# A helical minibinder against an acidic surface of N-acetyldiaminobutyrate dehydratase

Acidic side chains and exposed loop backbone make a difficult binding site, because a partner must compensate for the water it displaces from them. Such a site, on N-acetyldiaminobutyrate dehydratase from Rhodobacterales, was the target of an 89-residue minibinder. All structures and changes in binding described here were computed, and none was measured at the bench.

Target sequence: MPDTGLSPVTVIDSRFTRKPLPLVRGAGQAFAVLYPENGAEYRTFNVIELTPGDVTRDLSHAEECVYYIESGSGLIRDLSDDAPQDLVEGSMIHIGVGDSYRLEAGDAGMRLIGGCVPVDPALYDLTEEEGSPA

Starting binder: DEERENETPEERRRRILRERMYETYIRYNRNLIRYKELRAEGDPEHAEEIASLREQIRFLLAKAQIYFDRDGPLLEELGFEEMFDSNLN

The two are predicted to dock like this:
């Protein structure tokens, strides 16, 4: 049956349908799975995969953001007071509007899933950091 | 918290906004006071701390600006004033 767009439920396979996000300083990657351009009206869903020792760029959002640690360990650093908090598998991070943070992977790396709710469109317009190696 | 059980959505929004701004304001002023003290001393042993305070203050200013862009009139009603980079001179 051809896809007419009539299904009320859709499945997105994140291995094949994803948009890169330039969030990682290191060998890892980040990408959007559910975002404005592929049907997200309100909620978003991103994946951040940090290899051991990776960090993200410094981040803040105009909307609340939540991430769940699916695997690995590391820390989140509140940049406004340089204060770390430990993250382990099963940790849930609530990032308030305007909080500045950086995620830092531990020795096993760290994979997390989440995003802003409601959407912060600026996240999906980010370009590579100036001076970042390609 | 029993007081928060009867809180309307609007009352909750005002409370959270006030709490977030008070925290930001207090941290900003503490850091600024320390920054100005260290700048006035001029001791090169404190150069790293001065740079760290400046960066922390800039993150706090950026956060405050987001709140003022969204809710400036309400924040002014609650007694908050915009903060400015010029204090880092």
């Amino acid at each position: 049956m051809p896809d007419t767009g009539l299904s009320p439920v859709t499945v997105i396979d994140s291995r094949f349908t994803r948009k890169p996000l330039p969030l990682v300083r290191g060998a890892g990657q980040a990408f959007a799975v559910l975002y404005p351009e592929n049907g997200a009206e309100y909620r978003t869903f991103n994946v951040i995969e940090l290899t051991p020792g990776d960090v993200t760029r410094d981040l803040s959002h105009a909307e609340e953001c939540v991430y769940y640690i699916e695997s690995g360990s590391g820390l989140i650093r509140d940049l406004s007071d340089d204060a770390p908090q430990d993250l382990v598998e099963g940790s849930m991070i609530h990032i308030g509007v305007g909080d500045s943070y950086r995620l830092e992977a531990g020795d096993a790396g760290m994979r997390l899933i989440g995003g802003c709710v409601p959407v912060d469109p600026a996240l999906y317009d980010l370009t590579e950091e100036e001076g970042s190696p390609a | 918290d029993e007081e928060r059980e009867n809180e309307t959505p609007e009352e909750r929004r005002r409370r959270i906004l006030r709490e977030r701004m008070y925290e930001t304001y207090i941290r900003y002023n503490r850091n600024l006071i320390r920054y100005k003290e260290l700048r006035a001393e001029g001791d090169p042993e404190h150069a790293e701390e001065i740079a760290s305070l400046r960066e922390q203050i800039r993150f706090l200013l950026a956060k405050a600006q987001i709140y003022f862009d969204r809710d400036g009139p309400l924040l002014e009603e609650l007694g908050f004033e915009e903060m400015f980079d010029s204090n880092l001179n």

The binder approached with helices 2 and 3, meeting the target's loops at 58–63 and 96–100 and an acidic patch from Asp78 to Asp82. Each step applied several replacements to the incumbent, the best design up to that point.

## Helix 3 and the acidic patch

Step 1 was Gln56Val/Phe59Thr/Arg70Leu. Gln56 had rested against target Ser80 and Asp81, Phe59 against target Leu79, Ser80 and Ser100, and Arg70 against target Val97 while hydrogen-bonding to the Ala62 backbone. The replacements were predicted to leave a far poorer binder. No reliable pose emerged, perhaps because all three side chains had shortened.

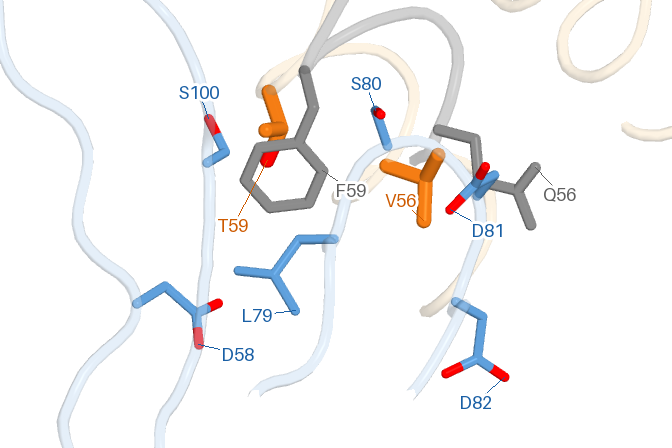
Phe59Thr and Gln56Val near target Leu79, Ser80 and Asp81, with old side chains gray, new ones orange and target residues blue. Dashes in these pictures mark polar contacts in a single prediction; the text counts only contacts that most of the models share.

Step 2, Arg27Lys/Gln56Lys/Tyr67Val, changed Gln56 again, along with an arginine engaging target Asp78, Ser80 and Asp81 and a tyrosine that lay against target Val97 and bonded to its backbone. Modelled contact with the target strengthened, and this design became the incumbent. Lys27 kept only the Asp81 salt bridge, Val67 scarcely reached Val97, and binder Ile66 gained target Gly98. Lys56 retained the glutamine's contacts, and its added charge beside the aspartates may explain the gain.

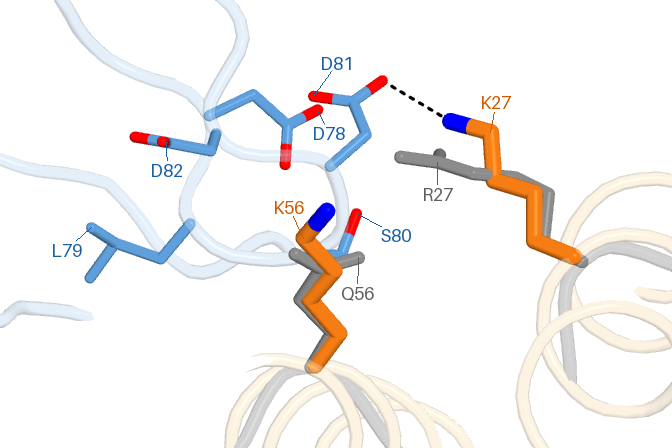
Gln56Lys and Arg27Lys beside target Asp78, Ser80, Asp81 and Asp82.

Step 3 introduced Arg20Gln/Phe59Leu/Lys63Gly. Arg20 and Lys63 had both paired with target Asp99, and Arg20 had also touched target Gly96 and bonded to the Val97 backbone. Predicted affinity fell sharply. The complex could not be placed with confidence, plausibly because Asp99 lost both partners and glycine destabilized the helix.

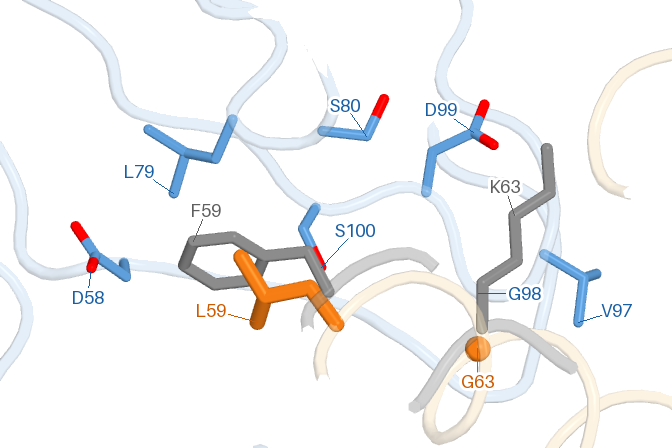
Phe59Leu and Lys63Gly with target Leu79, Gly98, Asp99 and Ser100.

Step 4, Arg20Thr/Lys56His/Phe59His, replaced the same arginine and two residues lying against target Ser80. The binder was predicted to be essentially unchanged, and the incumbent stayed. Thr20 made no lasting contact and Lys27 lost its salt bridge, but His56 and His59 hydrogen-bonded to target Asp82 and Ser100, respectively. These bonds may have offset the losses; Arg20 was evidently dispensable in this setting.

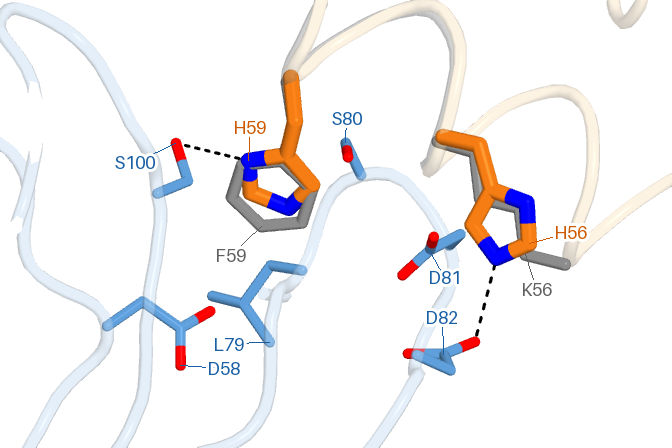
Phe59His and Lys56His near target Leu79, Asp82 and Ser100.

## The target loops and binder position 59

In step 5, Arg20Asn/Lys63Ala removed both salt bridges to target Asp99. Contact with the target was expected to weaken greatly. No dependable pose was found, and comparison with step 4 suggested that Lys63, or at least one cation here, was needed.

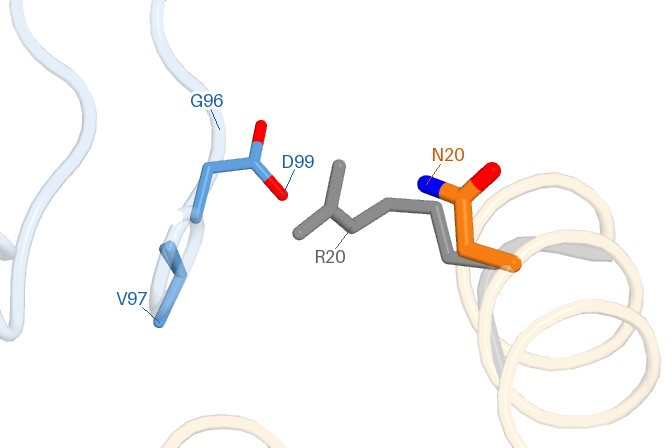
Arg20Asn laid onto the earlier pose beside target Gly96, Val97 and Asp99.

Step 6, Phe59Arg/Arg70Phe, exchanged the ring on target Leu79 and the arginine at the target's Ala62 backbone, which in the incumbent also paired with Glu63. Computed affinity dropped steeply. The docking was uncertain, and phenylalanine could have supplied neither of the arginine's polar bonds.

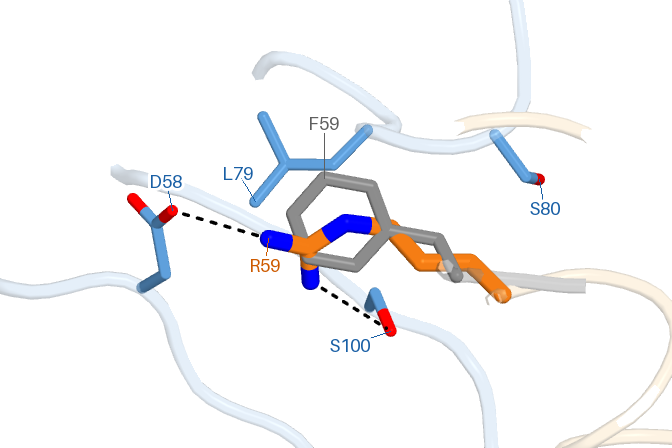
Phe59Arg near target Asp58, Leu79, Ser80 and Ser100.

Step 7 combined Lys56Glu/Lys63Leu/Arg70Asn, at residues facing target Asp81, Asp99 and Glu63, respectively. It was predicted to give a much poorer binder, with no settled pose. Removing three cations and adding an anion probably worked against the site's negative charge.

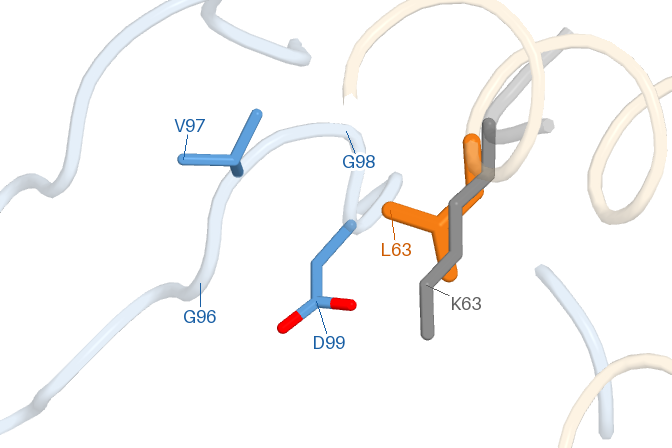
Lys63Leu superimposed on the earlier pose near target Gly98 and Asp99.

Step 8, Phe59Arg/Ile66Met, revisited the ring on target Leu79 and changed an isoleucine touching target Ala62 and Gly98. Modelled binding persisted at about the same level, so the incumbent was kept. Arg59 retained Leu79 and Ser100 and paired with target Asp58, while Met66 touched only Gly98. Both lysines near the acidic patch gained salt bridges, but Arg70 lost its backbone bond. This tolerance of Arg59 pointed to Arg70Phe as the likelier culprit in step 6.

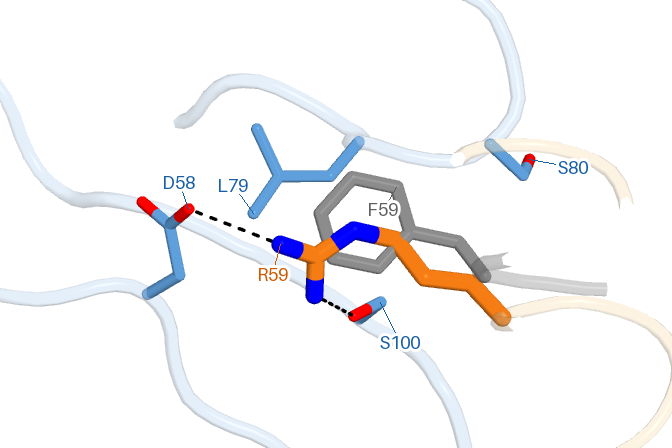
Phe59Arg with target Asp58, Leu79 and Ser100.

Step 9 was Asn31Met/Phe59Leu/Arg70Gln. Asn31 had only grazed target Ser80, whereas the other two had held target Leu79 and the loop at Ala62. Predicted affinity was greatly reduced, and no convincing pose remained. Loss of the ring or of the arginine's charge could have been responsible.

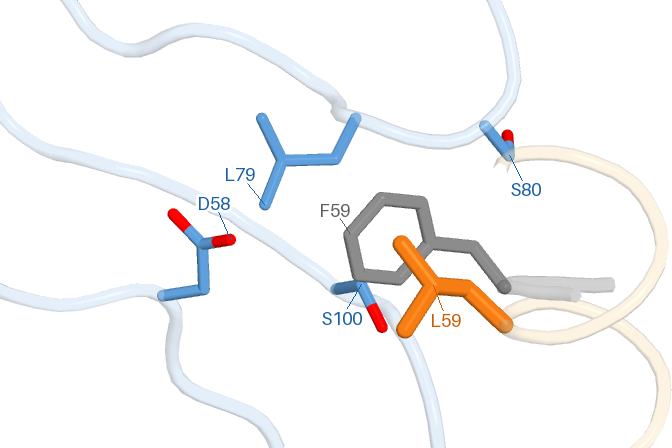
Phe59Leu laid onto the earlier pose near target Leu79, Ser80 and Ser100.

## Around target Ser80

Step 10, Arg20Glu/Phe59Trp/Leu60Lys, altered a partner of target Asp99 and two residues resting on target Ser80. The predicted result was a poorer binder, without a trustworthy pose. Glu20 may have been repelled by Asp99, although no replacement was tested alone.

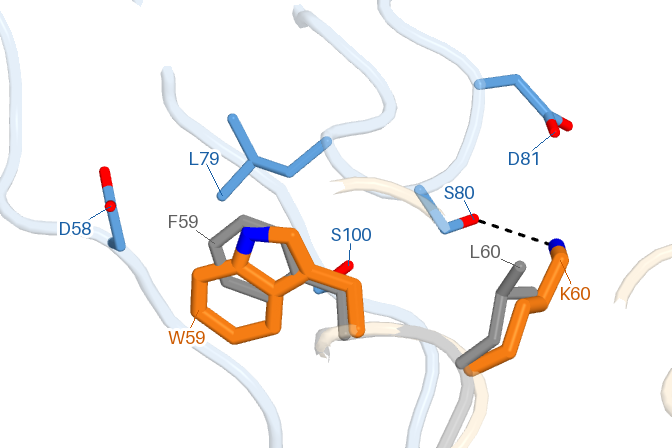
Phe59Trp and Leu60Lys beside target Leu79, Ser80 and Asp81.

Step 11 applied Lys27Ile/Leu60Phe/Arg70Glu to the residues contacting target Asp81, Ser80 and Glu63, respectively. Contact was expected to weaken severely. The model offered no secure placement, consistent with two lost salt bridges and a new carboxylate facing Glu63.

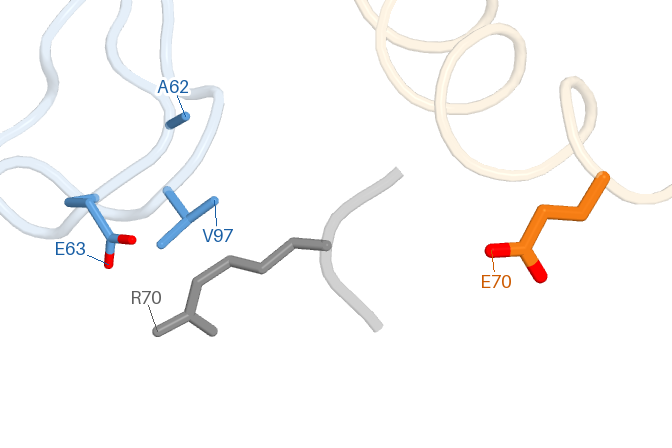
Arg70Glu overlaid on the earlier pose with target Ala62, Glu63 and Val97.

Step 12, Arg20Ser/Lys56Leu/Ile66Tyr, changed cations beside target Asp99 and Asp81 and the isoleucine against target Ala62 and Gly98. Computed affinity fell heavily, leaving the pose undetermined. The binder had lost positive charge, and tyrosine may have crowded the loops.

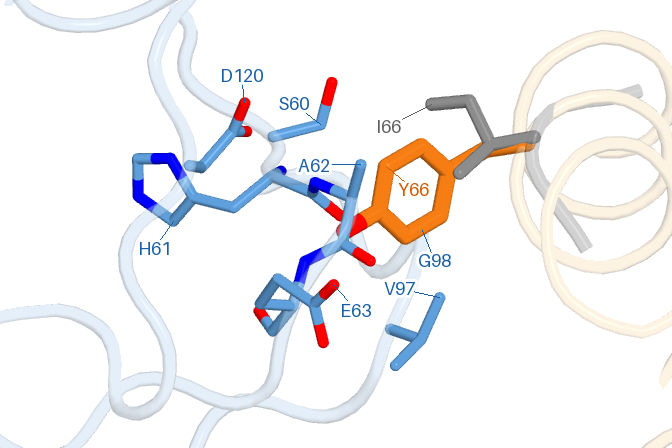
Ile66Tyr placed on the earlier pose among target Ala62, Val97 and Gly98.

Step 13 made Lys27Glu/Leu60Val/Lys63Arg, where the old residues had met target Asp81, Ser80 and Asp99, respectively. It was predicted to leave a far poorer binder, which could not be docked reliably. Charge reversal beside Asp81 was the most obvious liability, so the conservative Lys63Arg could not be judged.

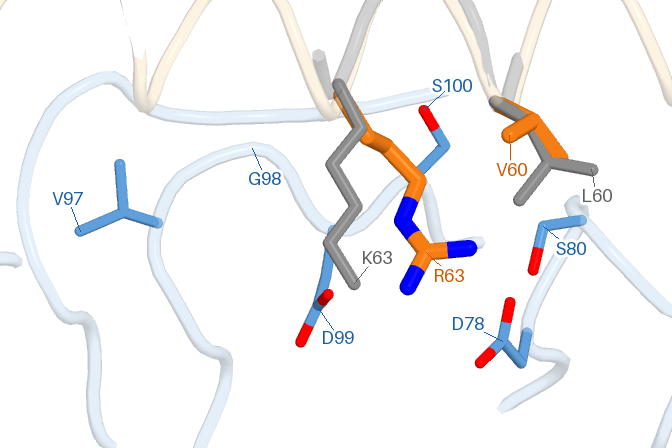
Lys63Arg and Leu60Val laid onto the earlier pose near target Ser80 and Asp99.

## The margins of the interface

Step 14 was Phe59Trp/Val67Tyr/Ser86Glu. Phe59 had covered target Leu79, Ser80 and Ser100, Val67 had brushed target Val97, and Ser86, in a binder loop, had made no stable contact. Modelled binding strengthened, giving a new incumbent. Trp59 gave up Ser80 but extended to target Asp58 and Ser60, and Tyr67 recovered its packing and backbone bond at Val97. Lys27 gained target Asp78 and Ser80, although Ile66 lost its contacts and Arg70 left Val97. Since Glu86 formed no lasting contact, the two rings probably supplied the benefit, which also cast suspicion on the tryptophan's companions in step 10.

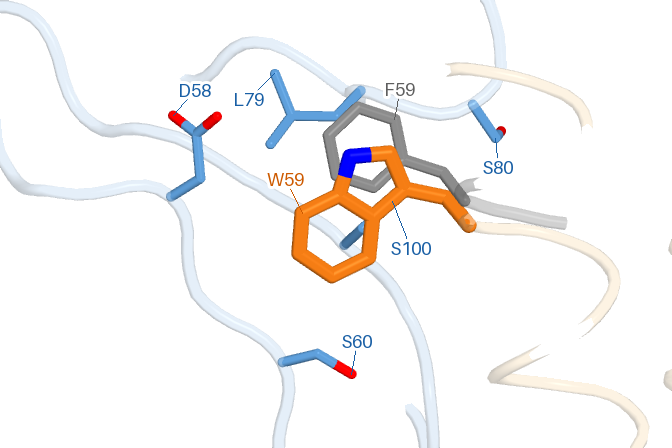
Phe59Trp with target Asp58, Ser60, Leu79 and Ser100.

Step 15, Asn31Arg/Tyr67Phe/Arg70Tyr, replaced the asparagine near target Ser80 and the residues bonded to the target backbone at Val97 and Ala62. Predicted affinity declined. Arg31 bonded to the Ser80 backbone and paired with target Asp81, but Lys27 lost its three partners. Phe67 kept only its packing, and Tyr70 hardly reached target Glu63. The forfeited polar bonds apparently outweighed the new ones.

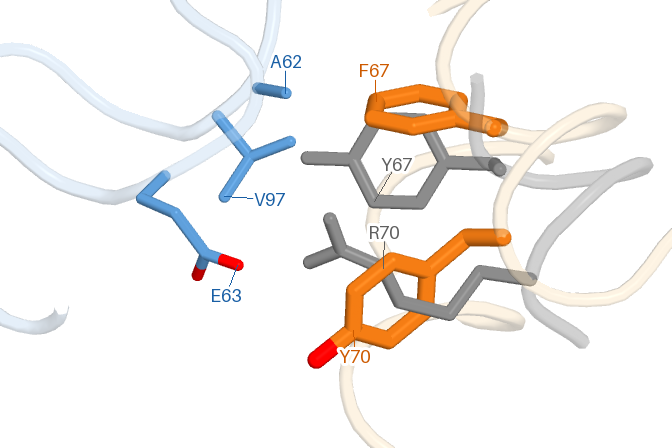
Arg70Tyr and Tyr67Phe beside target Ala62, Glu63 and Val97.

Step 16, Asn31Phe/Lys56Pro/Leu60Tyr, changed three residues bordering target Ser80. A much poorer binder was predicted, with no credible pose. Proline probably disrupted helix 3, and two added rings may have crowded the serine.

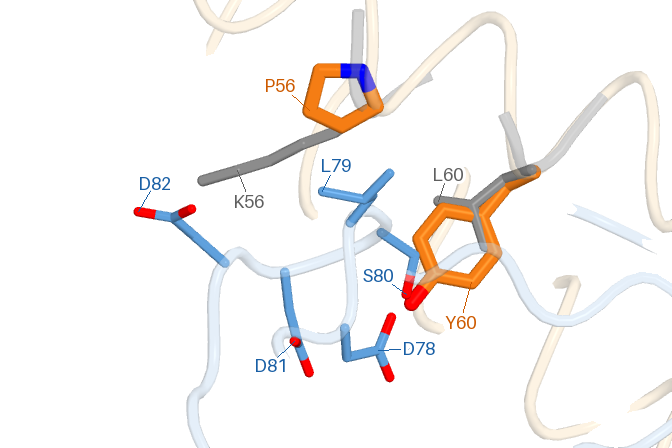
Lys56Pro and Leu60Tyr overlaid on the earlier pose near target Ser80 and Asp81.

Step 17 introduced Asn31His/Asp69Glu, at one residue skimming target Ser80 and another with no persistent contact. Binding was expected to strengthen, and the variant became the incumbent. His31 hydrogen-bonded to the Ser80 backbone and, unlike Arg31, left the contacts of Lys27 intact. This bond was the likelier cause, although Glu69, still without a target partner, may have stabilized the helix.

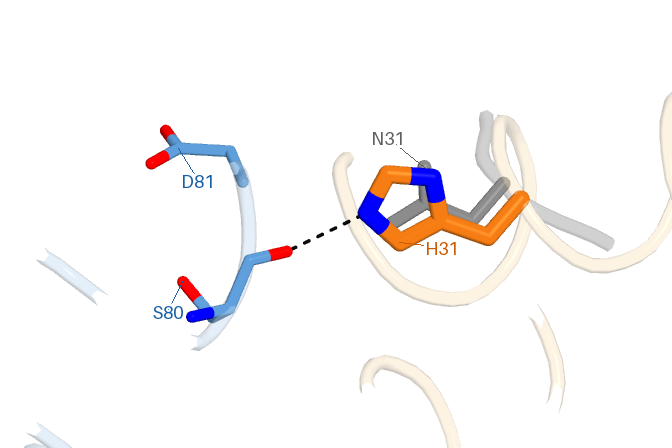
Asn31His beside target Ser80 and Asp81.

## What the site favored

The design from step 17 was the best overall, with a confidently modelled interface and predicted binding far better than at the start. It carried Arg27Lys/Asn31His/Gln56Lys/Phe59Trp/Asp69Glu/Ser86Glu, with the original Tyr67 restored.

Final binder: DEERENETPEERRRRILRERMYETYIKYNRHLIRYKELRAEGDPEHAEEIASLREKIRWLLAKAQIYFERDGPLLEELGFEEMFDENLN

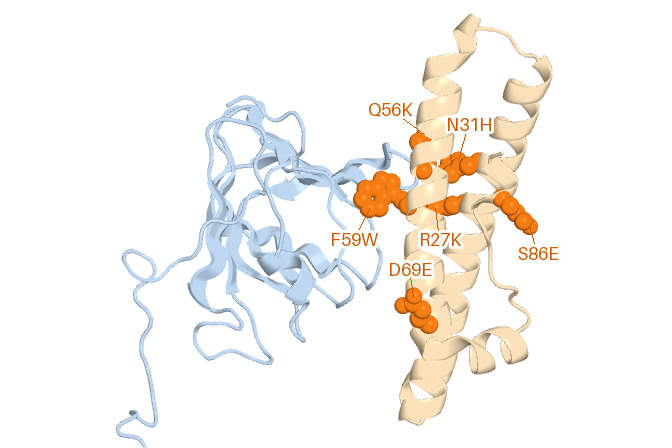
The final complex, with the target pale blue, the binder pale orange and side chains differing from the start as orange spheres.

The predictions favored cations opposite the target's carboxylates: Lys27 at Asp78 and Asp81, Lys56 at Asp82, Arg20 and Lys63 at Asp99, and Arg70 at Glu63. Every variant that replaced Lys63 or Arg70 fared worse, though always with other changes present, whereas Arg20 and Lys56 could be exchanged in one combination.

They also favored hydrogen bonds to exposed target backbone, from His31 to Ser80, Arg20 and Tyr67 to Val97, and Arg70 to Ala62. Binder position 59 suited a large side chain over target Leu79, with tryptophan in the best design and histidine or arginine tolerated. Leucine was best retained at binder position 60, against target Ser80. The predictions argued against new acidic residues facing the site, loss of both partners of target Asp99, and proline or glycine within helix 3.